Edits to a nanobody modelled against a clostridial Se/S carrier protein-like domain

The target was a putative Se/S carrier protein-like domain-containing protein from Clostridia.

Target sequence: MRADTYYMLSFESTHEAIAAQRRFKDRVPVCVMPTLRAVQAGCGISLRVEAQDAKKLKAAIPNGLEAGWRLFWVQGGAPVKIEAEDL

Starting nanobody (VHH), numbered sequentially like the target: QVQLQESGGGLVQAGGSLRLSCAASGSTSKIKAMGWYRQAPGKQRELLASILRSGNSWYADSVKDRFTISRDNAKNTVYLQINSLKPEDTAVYYCNSVILGPGDRPEQYWGQGTQVTVSS

Structure prediction before any mutation:
């Protein structure tokens, strides 16, 4: 059973999602996931980052989130919007 | 490890209000998030509200106009104000915390629950 607490990174376009996935390759383990329905995003795919990889994710975004990116702590299917400082 | 103690449940008439409290003790500096769930007989446990250490919060659509989660960091306590209660809100309400355990792996801790019963 996969953990039901994790981070989700959402994007405004598929190009942004693909670019982020490539940026994170070999730096942060990520999995593609459907964007949760509660999140109003421009694109239907998001990246899942496991909770234990928060520090790796923070290190991969030293200047914070790119414009259009949103970051969520997901708990029980509920996306709580957070900022990079919350990692 | 974290211990959670709920209080504030009870019997209330429809239209009434209750404030639930959840006091956390133990390794509270590692708490990432706290939240409230409920479980009615024959139903699955559902997340109602969650609040992060930062104060960021989330509510289920079914309760967002009636319930308010808040926290008192000095007391390591979260509250759930539940207003305009309906008989369908009758359930056991559980406090939950998520902490980062060894290897920063998430671990959940639960209170024993507090009964809320809403009569018409």
């Amino acid at each position: 059973m996969r953990a039901d607490t994790y981070y989700m990174l959402s994007f405004e376009s598929t190009h942004e999602a693909i670019a982020a996935q490539r940026r994170f390759k070999d730096r942060v383990p990520v999995c593609v996931m459907p964007t949760l329905r509660a999140v109003q995003a421009g694109c239907g795919i998001s990246l899942r980052v496991e909770a234990q990889d928060a520090k790796k994710l923070k290190a991969a975004i030293p200047n914070g989130l790119e414009a259009g990116w949103r970051l969520f702590w997901v708990q029980g299917g509920a996306p709580v919007k957070i900022e990079a400082e919350d990692l | 490890q974290v211990q959670l103690q709920e209080s504030g449940g009870g019997l209330v008439q429809a239209g009434g209000s209750l404030r639930l409290s959840c006091a956390a003790s133990g390794s509270t500096s590692k708490i990432k998030a706290m939240g409230w769930y409920r479980q009615a007989p024959g139903k699955q446990r559902e997340l109602l509200a969650s609040i992060l250490r930062s104060g960021n919060s989330w509510y289920a659509d079914s309760v967002k106009d009636r319930f308010t989660i808040s926290r008192d960091n000095a007391k390591n306590t979260v509250y759930l104000q539940i207003n305009s209660l309906k008989p369908e809100d009758t359930a056991v309400y559980y406090c939950n915390s998520v902490i980062l355990g060894p290897g920063d792996r998430p671990e959940q801790y639960w209170g024993q629950g507090t009964q809320v019963t809403v009569s018409s």

All structures and changes in binding described here were computed, not measured.

Trial 1. Predicted affinity for the N96→P variant fell sharply relative to the template, the best design so far and at this point the starting nanobody. In CDR3, N96 had formed a hydrogen bond with Q75 on a target strand, and the variant could not be placed on the target with confidence. Proline lacks the amide side chain and also restricts the backbone, so either change may have been responsible.

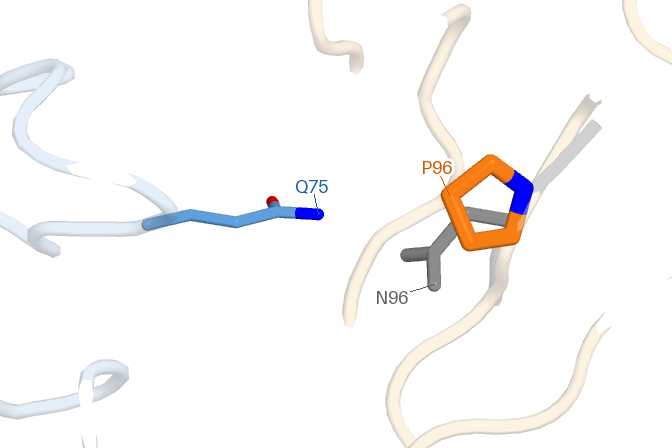
N96→P laid onto the template's pose near target Q75, with the old side chain in gray, the new one in orange and target residues in blue. The close-ups each come from a single predicted structure, whose polar contacts are dashed; the text goes by what most predictions agree on, which may be fewer bonds.

Trial 2. A33→L + D104→Y greatly worsened predicted affinity. A33 in CDR1 had grazed target W73 and Q75, while D104 in CDR3 had packed against target Q52 and formed a salt bridge with target K55. No reliable binding mode emerged. Crowding by the leucine, the bulk of the tyrosine and the lost charge were all possible causes that this trial could not separate.

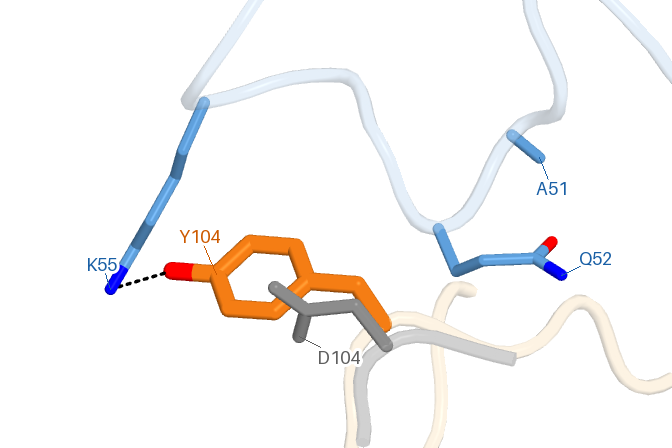
D104→Y with target A51, Q52 and K55.

Trial 3. P106→V was predicted to be a major setback. This CDR3 proline had rested against A51 in a target loop, and with valine the position of the binder became uncertain. Because valine is also small and nonpolar, the result suggested that the shape of the proline ring, or its hold on the loop backbone, mattered more than hydrophobicity alone.

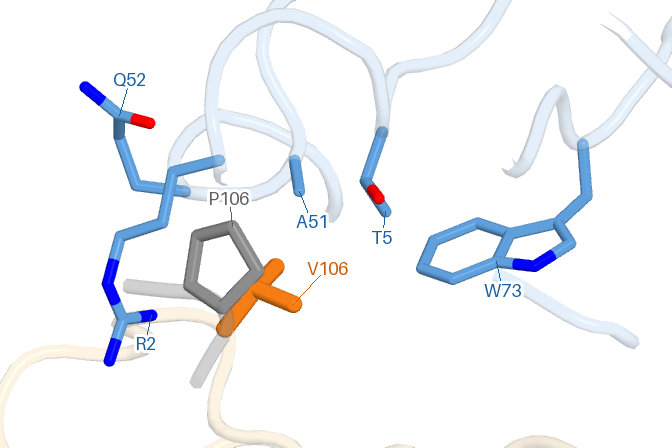
P106→V with target R2, T5, A51, Q52 and W73.

Trial 4. For the binder carrying G103→T + P106→R, modelled association was strongly disfavored relative to the template. G103 in CDR3 had only brushed target Q52, and P106 had packed on target A51. The variant had no dependable pose. Losing the proline could have been enough, given trial 3, although the threonine may have contributed.

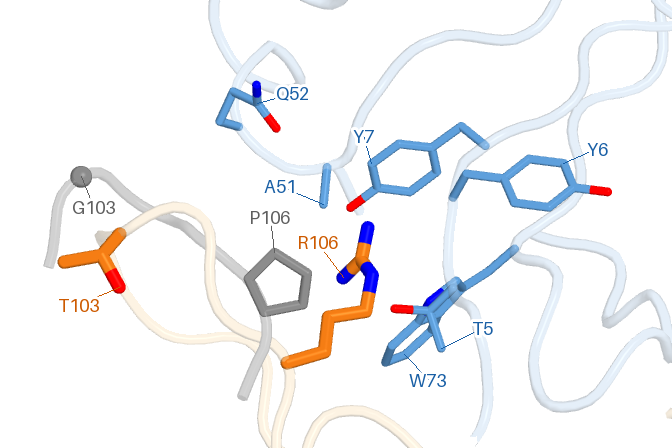
G103→T + P106→R with target T5, Y6, Y7, A51, Q52 and W73.

Trial 5. The V98→M edit seemed to hurt predicted binding badly. V98 in CDR3 had packed against W73 on a target strand, and the methionine variant did not settle into a credible complex. Methionine is nonpolar too, but longer and more flexible, so the site may have required the compact, branched shape of valine.

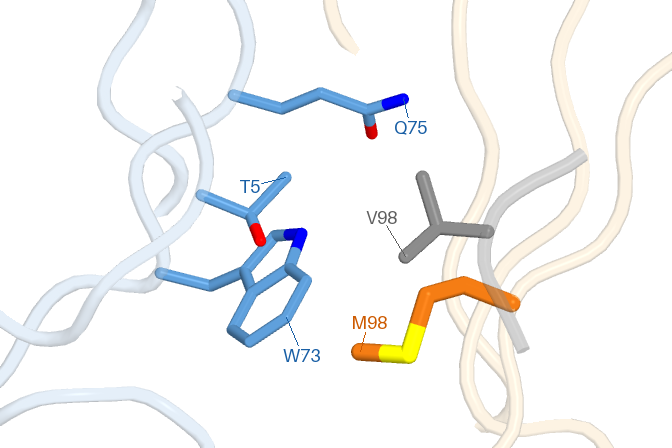
V98→M with target T5, W73 and Q75.

Trial 6. Predicted affinity for the L52→I + S57→I variant stayed about the same, and the template was retained. In CDR2, L52 had packed on target W73 and V80, whereas I52 kept only W73. S57 had marginally touched target V80, but I57 made no consistent contact, and binder W58 lost its packing on target P79. Either these losses cost little or the edits offset each other.

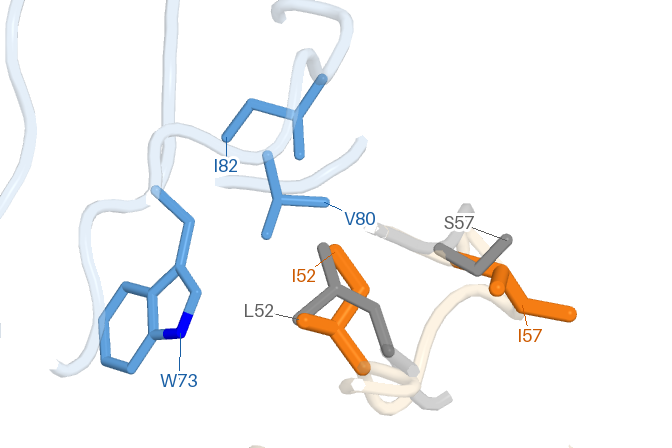
L52→I + S57→I with target W73, V80 and I82.

Trial 7. R105→Q + P106→L made computed affinity much worse. R105 in CDR3 had made only glancing contact with target Q52, while P106 had supplied the packing on target A51. No convincing placement was found. The glutamine's effect was not isolated, but the result again fitted a need for proline at 106, which even another nonpolar residue did not appear to meet.

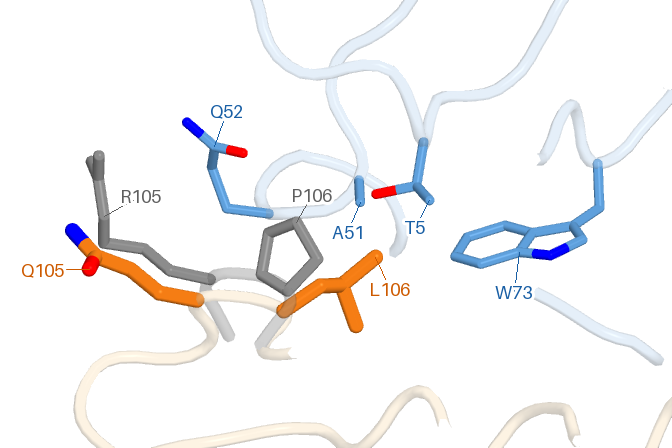
R105→Q + P106→L laid onto the template's pose, with target T5, A51, Q52 and W73.

Trial 8. K32→H + N56→M was likely a severe setback for predicted binding. K32 in CDR1 had packed on target W73 and hydrogen-bonded to target Y7 and the backbone of target D86. N56 in CDR2 had bonded to the backbone of target K81. The variant's pose was unresolved. Histidine lacks the reach of lysine and methionine lacks the polar amide of asparagine, so either edit could have removed an anchor.

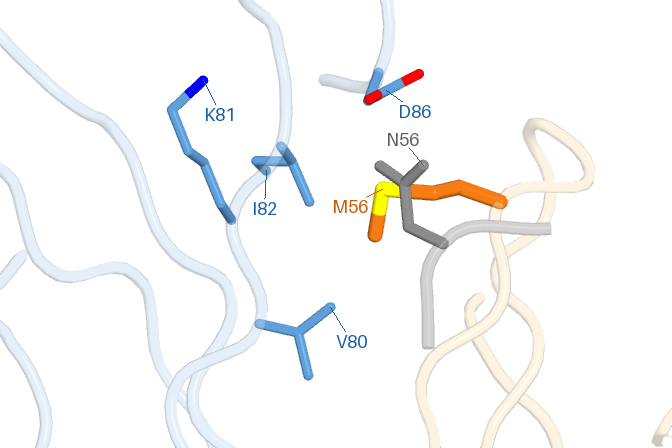
N56→M with target V80, K81, I82 and D86.

Trial 9. For the binder carrying W58→M, predicted association was less favorable than for the template. The CDR2 tryptophan had covered target A78, P79 and V80, of which methionine retained only V80. Binder L52 gained packing on target I82, but this did not make up the difference. A broad ring probably suited this nonpolar stretch of strand better than a narrow chain.

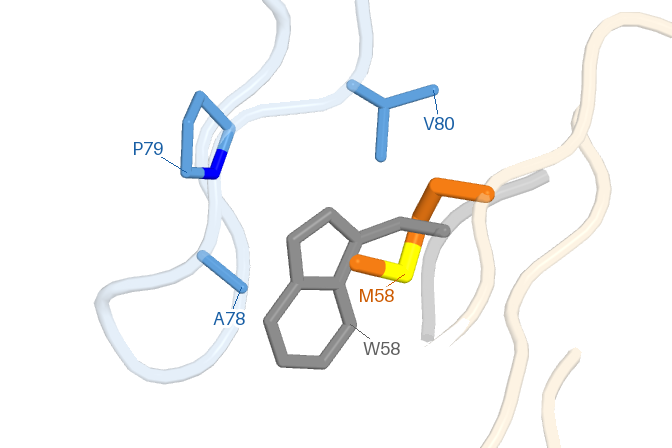
W58→M with target A78, P79 and V80.

Trial 10. The V98→S edit appeared to damage predicted binding heavily. Valine had packed on target W73, whereas the serine variant yielded no trustworthy complex. A small hydroxyl side chain offers little nonpolar surface to an aromatic ring. Together with trial 5, this suggested that position 98 was sensitive to both size and polarity.

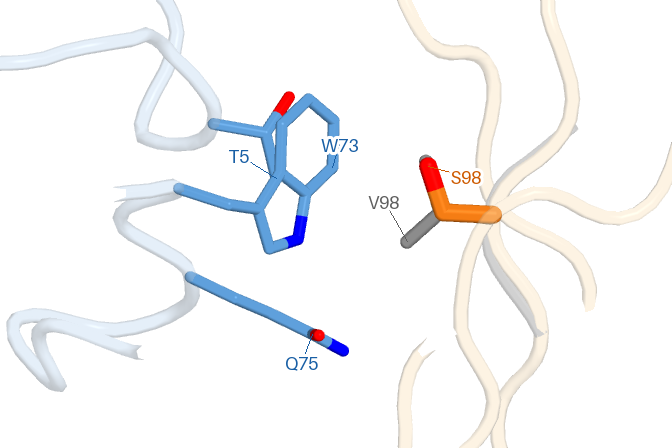
V98→S laid onto the template's pose, with target T5, W73 and Q75.

Trial 11. Predicted affinity for the S54→N variant was essentially unchanged, and the edit was not kept. S54 in CDR2 had barely reached target D86, while the longer asparagine hydrogen-bonded to it. Binder Y37 replaced S50 as a hydrogen-bond partner of target Q75, and binder P106 gained packing on target T5. However, binder W58 lost target V80, and binder Q108 lost its bond to target D4. The gains and losses may have cancelled.

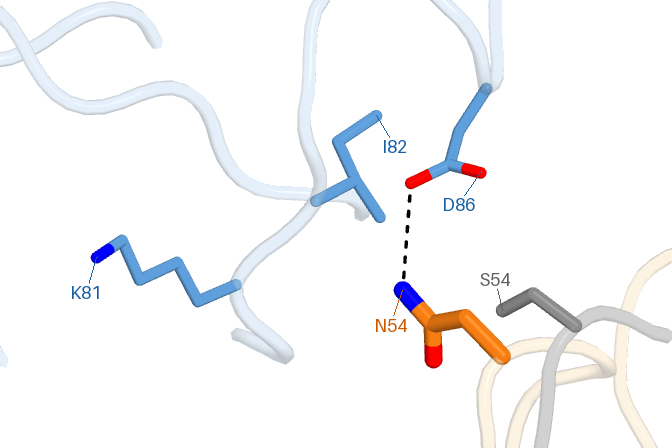
S54→N with target K81, I82 and D86.

Trial 12. L52→I + D104→Q improved predicted affinity, and this variant became the template. Binder residue 52 shifted its packing from target W73 and V80 to V80 and I82, a nonpolar pair suited to isoleucine. Q104 packed on target K55, giving up the aspartate's salt bridge and its contact with target Q52.

Elsewhere, binder K32 gained packing on target Y7 and binder P106 on target T5. Framework Y37 took over from binder S50 in bonding to target Q75, and binder W58 lost target V80. Neither edit was tested alone, so the gain belonged to the pair, but the salt bridge was evidently dispensable in this setting.

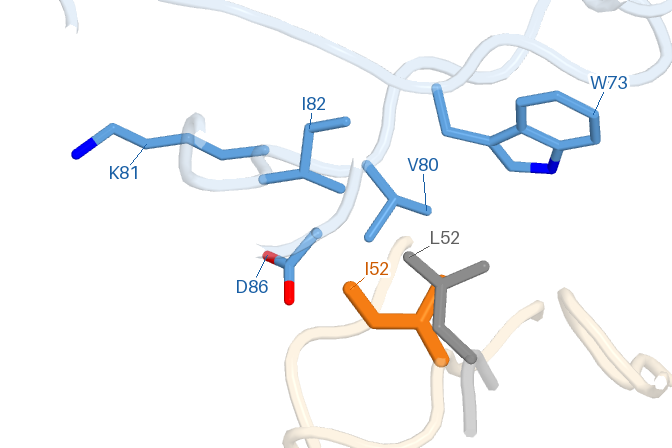
L52→I with target W73, V80, K81, I82 and D86.

Trial 13. A33→S was a predicted improvement and was carried into the template. Alanine had only skimmed target W73 and Q75, whereas serine hydrogen-bonded to both. Framework L47 also gained packing on target G76, and binder V98 on target T5. The hydroxyl probably helped by supplying polar partners at the centre of the interface while adding very little bulk.

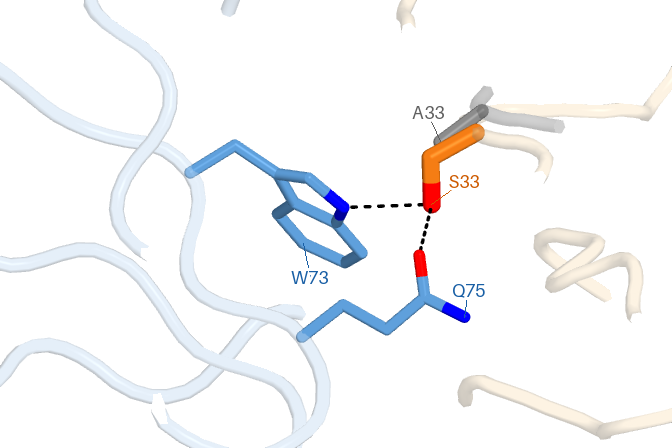
A33→S with target W73 and Q75.

Trial 14. For the binder carrying K32→I, modelled association was far less favorable than for the template. Isoleucine still packed on target W73, but lost the lysine's packing on target Y7 and its hydrogen bonds to Y7 and the target D86 backbone. Binder V98 gained contact with target W73 and binder Q104 with target Q52, while binder L47 lost target G76. Nonpolar packing apparently could not replace a long side chain ending in a hydrogen-bond donor.

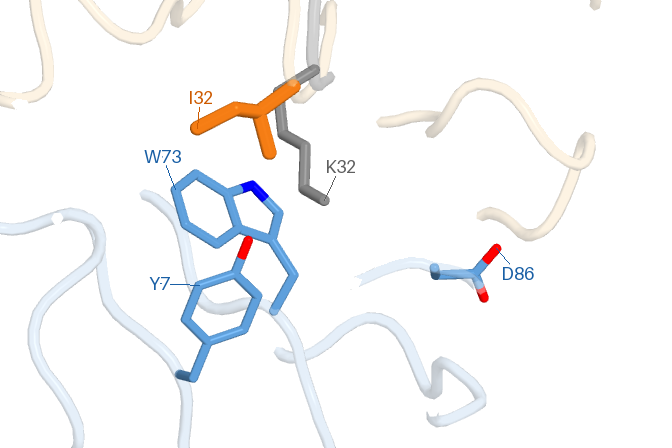
K32→I with target Y7, W73 and D86.

Trial 15. The S57→T edit seemed to hurt predicted binding. Both serine and threonine lay at the margin of target V80, and the only other change was added packing of binder V98 on target W73. The contacts did not explain the decline.

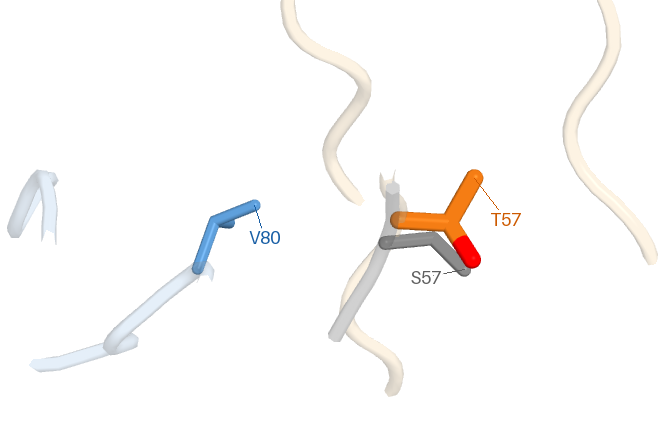
S57→T with target V80.

Trial 16. Predicted affinity for the G103→H variant held roughly level, leaving the template in place. Like glycine, histidine made only a faint contact with target Q52, and the rest of the interface was unchanged. This CDR3 position appeared to have room for a larger side chain but to gain nothing from this one.

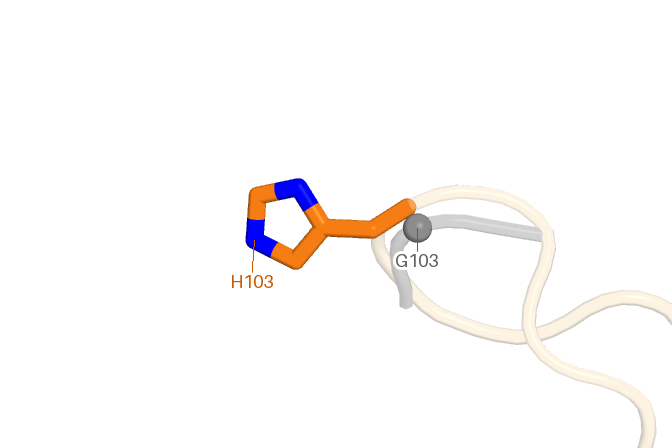
G103→H, with no target residue close enough to be drawn.

Trial 17. S33→L + L100→Y worsened computed affinity substantially. S33 had hydrogen-bonded to target W73 and Q75, and L100 in CDR3 had lightly touched target Y7, A51 and W73. The variant could not be positioned reliably. Leucine cannot make the serine's bonds and may have crowded the site, as suspected in trial 2. In both trials it came with another edit, so its role remained unproven.

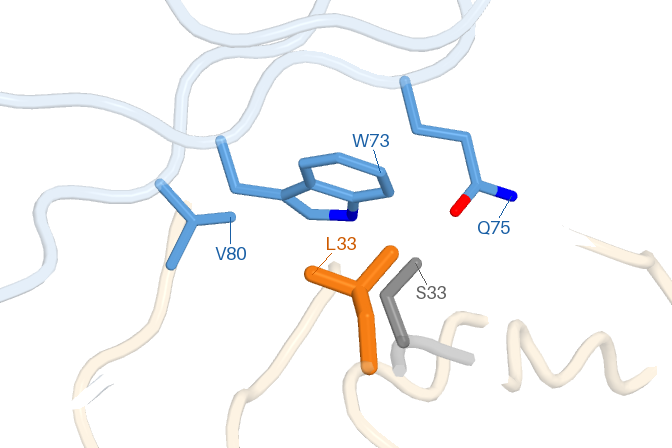
S33→L with target W73, Q75 and V80.

Trial 18. R105→F was likely an improvement in predicted binding, and it joined the template. Arginine had scarcely met target Q52, whereas phenylalanine packed against it, with no other contacts changing. A flat, rigid ring probably lay against this loop glutamine more effectively than a flexible, charged chain.

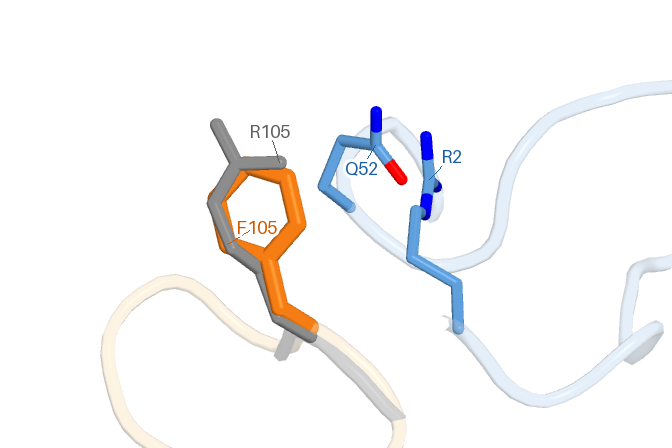
R105→F with target R2 and Q52.

Trial 19. For the binder carrying K32→L + F105→W, predicted association was heavily disfavored relative to the template. K32 had engaged target Y7, W73 and D86, and F105 had packed on target Q52. No well-defined complex resulted. Trial 14 suggested that losing the lysine was a sufficient explanation, so whether position 105 could accept the larger ring remained open.

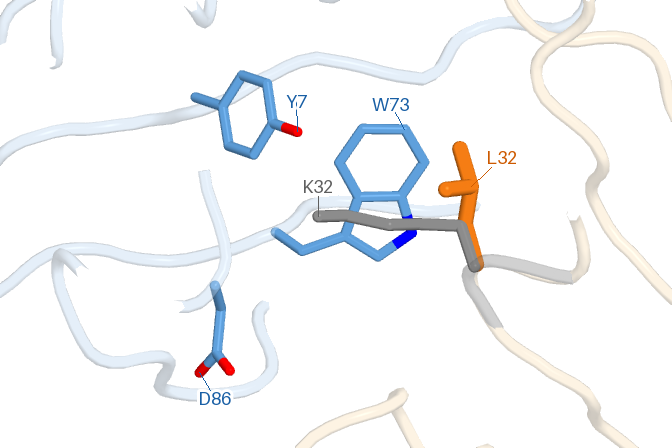
K32→L laid onto the template's pose, with target Y7, W73 and D86.

The best design overall was the template from trial 18, which carried A33→S + L52→I + D104→Q + R105→F. Its predicted binding was far better than that of the starting nanobody, and its interface was modelled with confidence.

Final sequence: QVQLQESGGGLVQAGGSLRLSCAASGSTSKIKSMGWYRQAPGKQRELLASIIRSGNSWYADSVKDRFTISRDNAKNTVYLQINSLKPEDTAVYYCNSVILGPGQFPEQYWGQGTQVTVSS

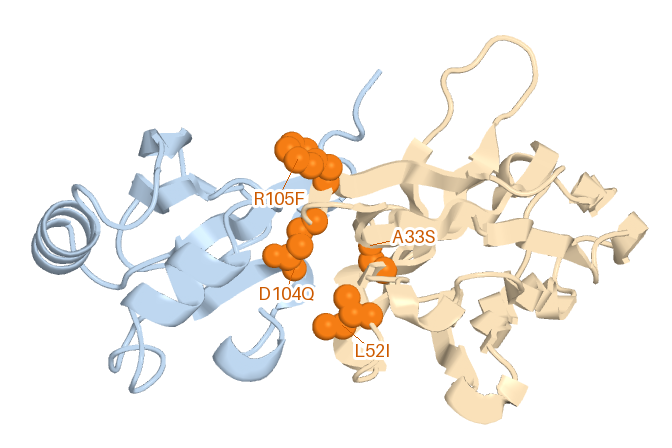
The final complex, with the target in pale blue, the binder in pale orange and the side chains that differ from the start as orange spheres.

The predictions favored a binder that met the target's strand residues Y7, W73 and Q75 with well-placed polar groups. Binder position 32 called for lysine, whose chain packed on Y7 and W73 and which hydrogen-bonded to Y7 and the target D86 backbone. Position 33 did best with a small hydroxyl bonding to target W73 and Q75. Binder N96 and framework Y37 also bonded to target Q75, and binder N56 to the target K81 backbone, although Y37 was never edited and N56 never alone.

Around these bonds, the predictions favored closely fitted packing. This meant valine at 98 against target T5 and Q75, proline at 106 against target T5 and A51, and phenylalanine at 105 against target Q52. In CDR2, it meant tryptophan at 58 over target A78 and P79, and a branched nonpolar residue at 52 against target V80 and I82. Isoleucine there was favored together with neutral glutamine at 104.

The predictions argued against replacing binder K32 or P106, putting proline at 96, using a longer or polar residue at 98, narrowing the side chain at 58, or introducing threonine at 57. Leucine at 33 was suspect but never isolated. An added hydrogen bond from position 54 and extra bulk at 103 brought no predicted benefit.